Minibinder variants against CyaY

The target is the iron-sulfur cluster assembly protein CyaY from Rhodospirillaceae.

Target sequence: MTMDLSRFNTLADDTIEAIADKVDDLLGDKIDADLQGGILTMTIGGGGGQYVVNKNGPMRQVWLASPVSGAWHFEWDESGHWLSTREPKLALDAILAQELNDRFGVTVAF

Starting binder sequence: SEEEIEQQLFGEFLVYLAANGKDILELTREEKKKGIREFFKQSYGIDVEEVDPKLLEKLLARFERLKERLRRRQQ

Every structure and binding outcome here is a prediction, with no measurement behind it.

1. Problem: The binder's loop residue Ile24 rests against target Gln50 and hydrogen-bonds to it through the backbone. If the starting design, our parent sequence, acquires Ile24→Lys, which way does predicted binding move? Solution: Sharply downward. Lys24 makes no lasting contact, and the binder's Val15, Ala19 and Asp23 also lose interactions. A hydrophobic side chain here probably helps seat the loop.

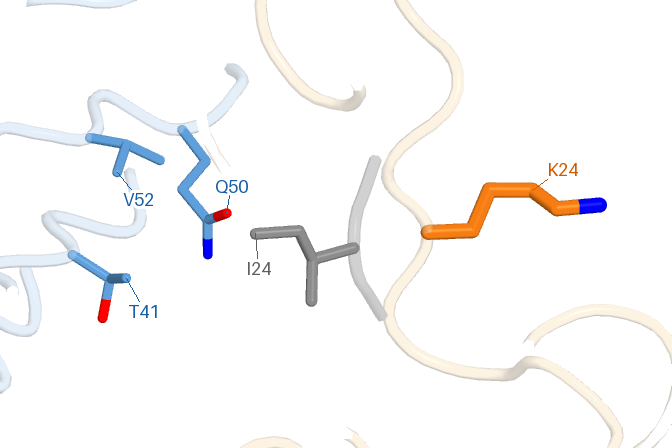
Ile24→Lys near target Thr41, Gln50 and Val52, with the old side chain gray, the new one orange and target residues blue. These views use one predicted model apiece and draw its polar contacts as dashes; some don't hold up in repeat predictions, and the text doesn't count them.

2. Problem: Leu14, in the binder's first helix, touches target Ile39 and Val52. Does the Leu14→Met variant bind less or more avidly than the parent sequence? Solution: More avidly, by prediction, and the mutation is kept. Met14 retains only the Val52 contact, so the contacts do not explain the gain.

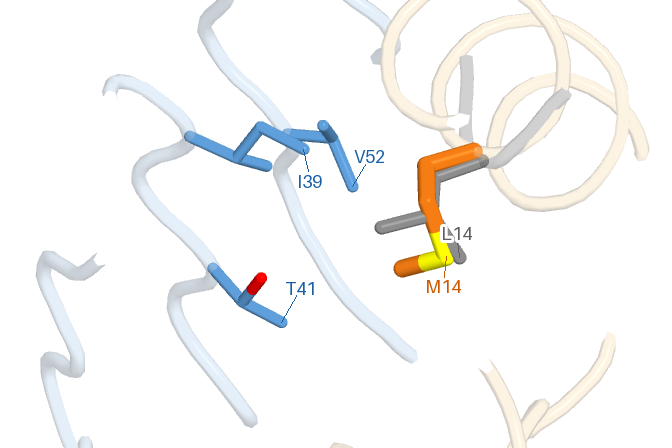
Leu14→Met with target Ile39, Thr41 and Val52.

3. Problem: Val15, next along that helix, meets target Val52, Trp63 and Ala65. What does Val15→His do to affinity? Solution: It leaves predicted affinity about unchanged, so valine stays. His15 lies against target Trp63, Leu64, Ala65 and Ala71, and binder Gly11 gains a backbone hydrogen bond to target Asn54. Contacts lost by binder Met14 and Ala19 may offset these gains.

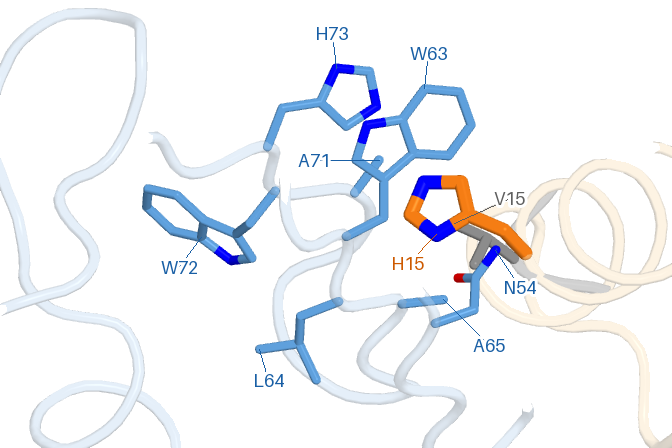
Val15→His with target Trp63, Leu64, Ala65 and Ala71.

4. Problem: The binder's loop residue Leu25 only grazes target Thr43 and Gln50. Weaker or stronger: the binder with Leu25→Thr? Solution: Much weaker, as modelled. Thr25 still brushes Gln50, and so small a contact change hardly explains the drop. Leucine may support the loop's shape.

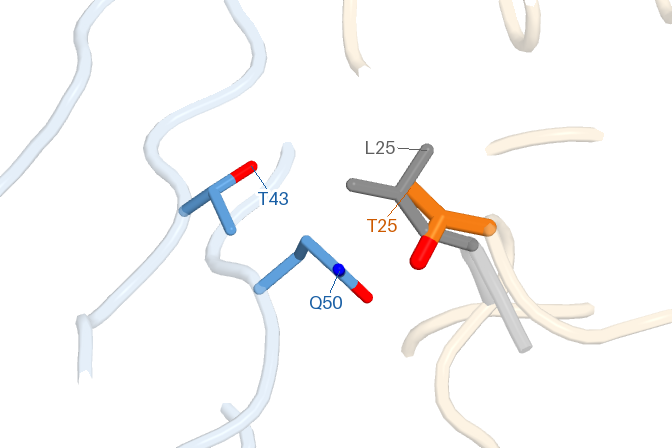
Leu25→Thr with target Thr43 and Gln50.

5. Problem: In the binder, first-helix Ala18 touches target Val52, while loop residue Gly21 skims target Pro67. Is Ala18→Phe/Gly21→Ser a stronger binder than the parent sequence? Solution: No, it is predicted to be far weaker. Phe18 reaches target Thr41, Gln50 and Val52, but Ser21 has no stable partner and the loop loses its hydrogen bonds to Gln50. Either the bulky ring or the loss of glycine's flexibility could displace the loop.

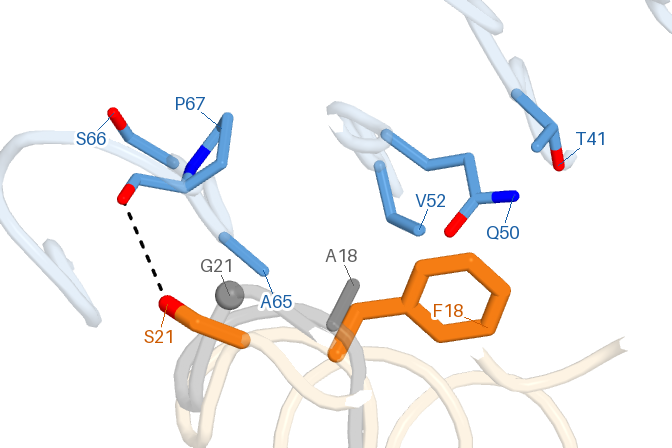
Ala18→Phe/Gly21→Ser with target Thr41, Gln50, Val52 and Pro67.

6. Problem: Take binder Ala18 again, lying against target Val52. Does Ala18→Val weaken binding? Solution: No, it strengthens predicted binding and joins Met14 in the parent sequence. Val18 contacts target Gln50, Val52 and Ala65, apparently filling space that alanine leaves empty.

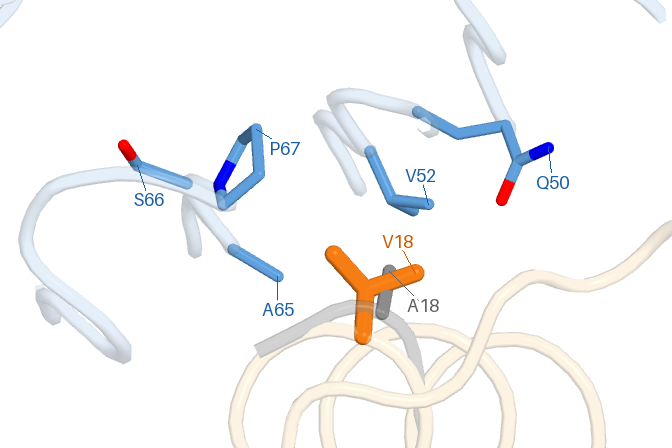
Ala18→Val with target Gln50, Val52 and Ala65.

7. Problem: Binder Leu25 sits at the fringe of target Thr43 and Gln50. Suppose the parent sequence acquires Leu25→Lys: where does binding go? Solution: Downward, the prediction says. Lys25 grazes the same residues, while binder Gln8 loses its hydrogen bond to target Lys55. As with threonine, a polar replacement may support the loop less well.

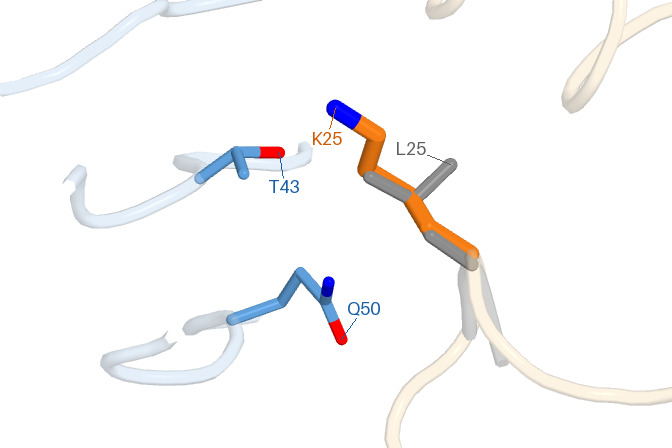
Leu25→Lys with target Thr43 and Gln50.

8. Problem: Glu12, in the binder's first helix, hydrogen-bonds to target Asn56 and leans on target Trp63. Can you tell me whether Glu12→Val binds less or more avidly? Solution: Less avidly, as computed. Val12 keeps the Trp63 contact, but the Asn56 bond disappears, as does binder Gln8's bond to target Lys55. Losing these polar links probably accounts for the decline.

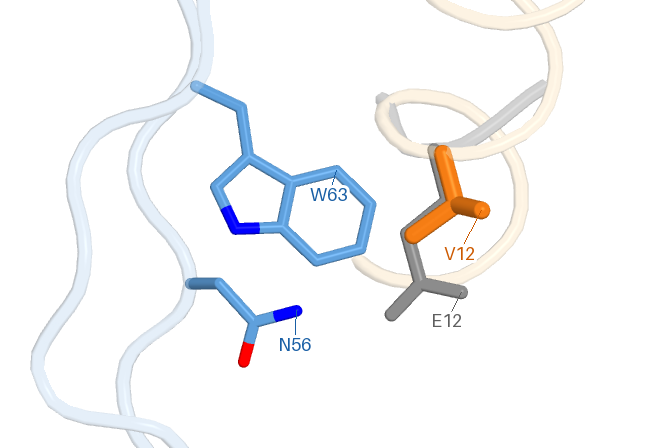
Glu12→Val with target Asn56 and Trp63.

9. Problem: Binder Ile24 holds target Gln50 by packing and a backbone hydrogen bond. Tell me what Ile24→Leu does to affinity. Solution: Expected affinity stays about level, and isoleucine remains. Leu24 preserves both interactions where lysine loses them, suggesting that hydrophobic character matters more than branching.

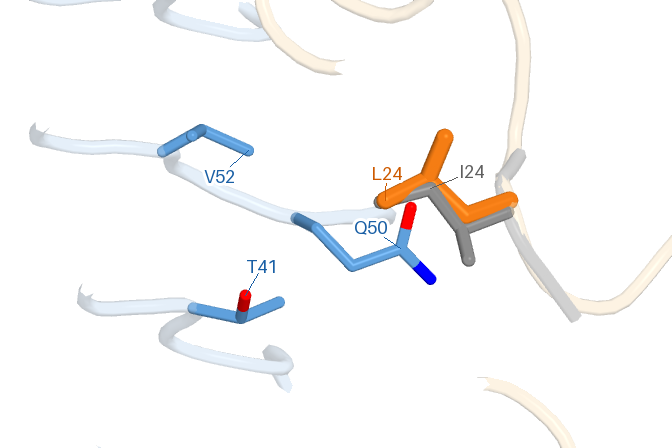
Ile24→Leu with target Thr41, Gln50 and Val52.

10. Problem: Arg73, in the binder's third helix, forms salt bridges with target Asp32 and Asp34. Weaker or stronger: the binder with Arg73→Asp? Solution: Neither, by prediction, so the parent sequence stands. Asp73 touches Asp32 and puts a like charge near Asp34. The contacts do not explain this tolerance, though bridges near a chain end may contribute little.

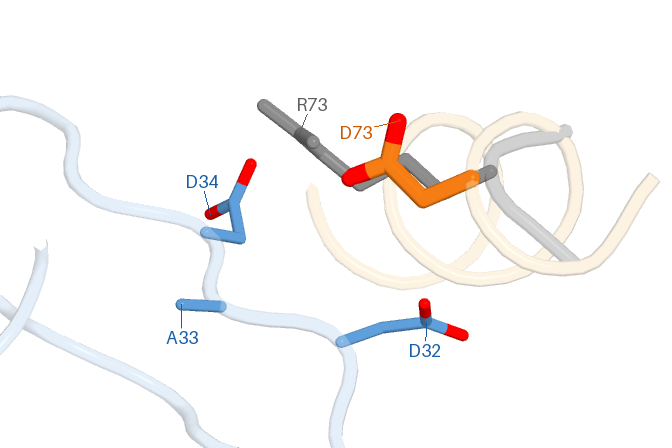
Arg73→Asp with target Asp32, Ala33 and Asp34.

11. Problem: Binder Val18 nestles among target Gln50, Val52 and Ala65, and the binder loop's Asp23 hydrogen-bonds to that glutamine. Is Val18→Leu/Asp23→His stronger than the parent sequence? Solution: No, it is predicted to be far weaker, and no reliable bound arrangement emerges. Crowding by leucine, removal of aspartate's hydrogen bond, or both could be responsible.

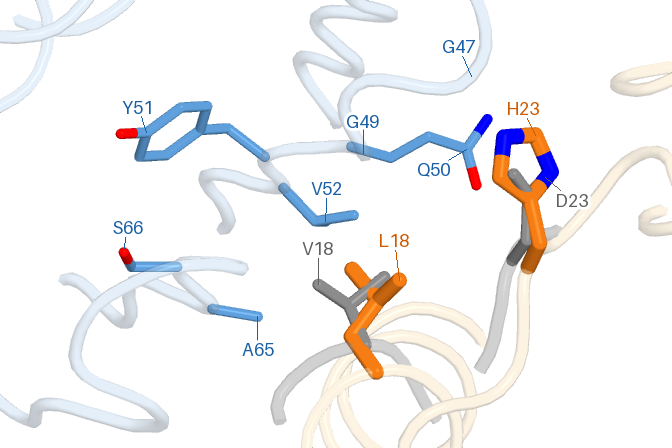
Val18→Leu/Asp23→His with target Gln50, Val52 and Ala65.

12. Problem: Gln7, in the binder's first helix, hydrogen-bonds to the backbone of target Gly37, while binder Val18 meets target Gln50, Val52 and Ala65. Does Gln7→Thr/Val18→Leu weaken binding? Solution: Yes, predicted binding falls steeply, and again the binder cannot be placed with confidence. Suspicion falls on the shared Leu18, but it is never tested alone, and threonine may be too short to reach Gly37.

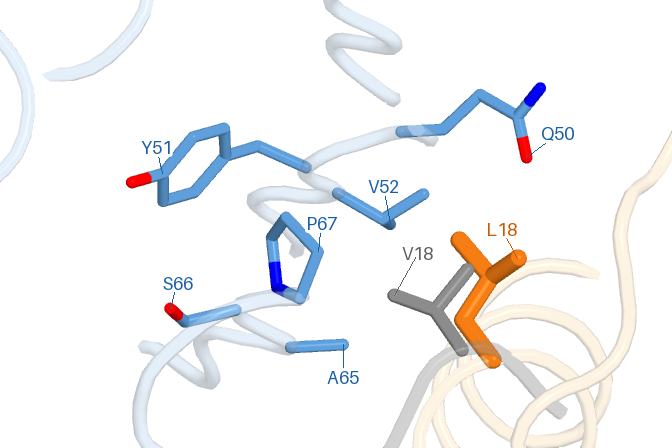
Val18→Leu with target Gln50, Val52 and Ala65.

13. Problem: The binder's first-helix Gln8 hydrogen-bonds to the backbone of target Lys55 and touches target Asn56 and Pro58. Its third-helix Arg69 forms a salt bridge with target Asp34 and a hydrogen bond with target Gln36. Given Gln8→Asn/Arg69→Glu, which way would binding move? Solution: Downward, as modelled. Asn8 merely brushes Pro58, and Glu69 brings negative charge near Asp34. Shorter reach and repulsion are both plausible causes, which this variant cannot separate.

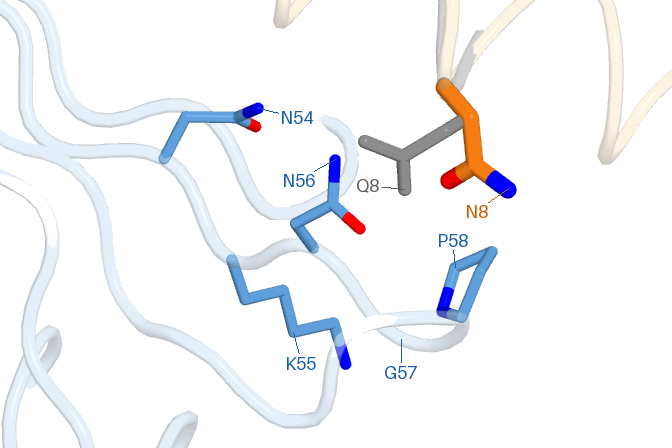
Gln8→Asn with target Lys55, Asn56 and Pro58.

14. Problem: Consider binder Gln8 alone, bonded to the backbone of target Lys55. Would you say Gln8→Tyr binds less or more avidly? Solution: Less avidly, by prediction. Tyr8 touches target Asn56 and Pro58 and hydrogen-bonds to Asn56 instead of Lys55. The new bond seems a poor substitute.

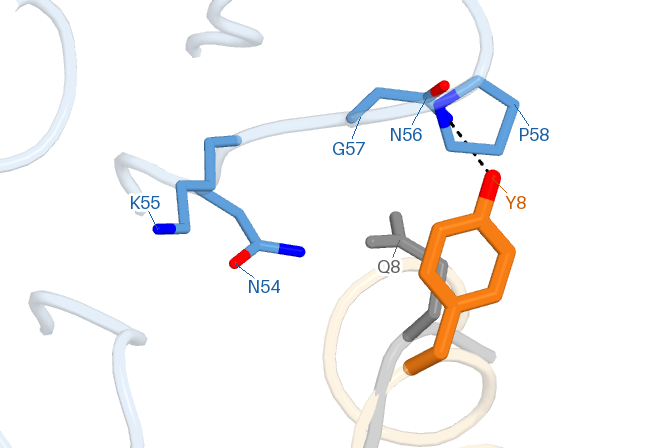
Gln8→Tyr with target Lys55, Asn56 and Pro58.

15. Problem: Binder Asp23 hydrogen-bonds from the loop to target Gln50. What does Asp23→Thr do to affinity? Solution: It greatly lowers predicted affinity. Thr23 scarcely reaches Gln50 and the bond is gone, suggesting that the carboxylate anchors the loop in a way this hydroxyl cannot.

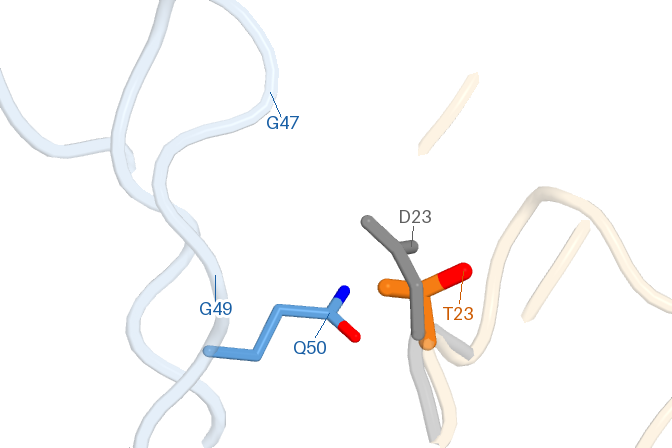
Asp23→Thr with target Gly47, Gly49 and Gln50.

16. Problem: Binder Met14 touches target Val52, and binder Val15 touches target Val52, Trp63 and Ala65. Weaker or stronger: the binder with Met14→Leu/Val15→His? Solution: Stronger, as computed, and both mutations are kept. Leu14 holds Val52, while His15 spreads across target Trp63, Leu64, Ala65 and Ala71. Binder Gly11 and Gln7 gain hydrogen bonds to target Asn54 and the Gln36 backbone, respectively. Leucine may suit histidine better than methionine does, since Met14 loses Val52 in variant 3, although Val18 is now present too.

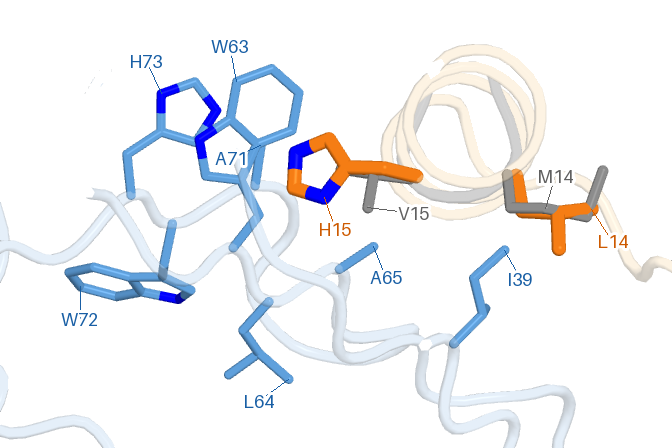
Met14→Leu/Val15→His with target Ile39, Trp63, Leu64, Ala65 and Ala71.

Variant 16 is the best overall, predicted to bind far better than the start, with a confidently modelled interface. Position 14 is leucine again, so its net change is Val15→His/Ala18→Val.

Final sequence: SEEEIEQQLFGEFLHYLVANGKDILELTREEKKKGIREFFKQSYGIDVEEVDPKLLEKLLARFERLKERLRRRQQ

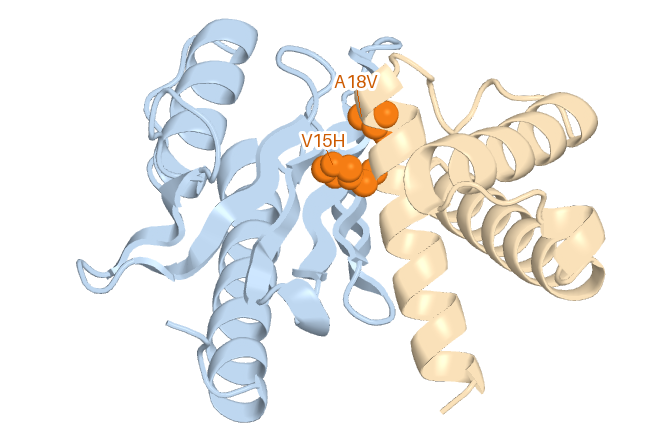
The final complex, with the target pale blue, the binder pale orange and side chains that differ from the start as orange spheres.

What, then, does CyaY want from a binder? The predictions favor a first helix lying across the target's strands, with Phe10 on target Ile39, Leu14 on target Val52, and a compact valine at 18. In that setting they favor His15 against target Trp63 and Ala65, so positions 14 and 15 are best judged together. Around this center they favor hydrogen bonds from binder Gln7, Gln8 and Glu12 to target Gly37, Lys55 and Asn56, respectively. The binder loop does best with Asp23 bonded to target Gln50, isoleucine or leucine at 24, and leucine at 25. Binder Arg69 complements target Asp34, though its contribution is not isolated, while position 73 tolerates charge reversal.

The predictions disfavor lysine at 24, threonine or lysine at 25, and mutations that remove the existing hydrogen bonds at 8, 12 or 23. Side chains larger than valine at 18 also look risky, although they appear only alongside other mutations.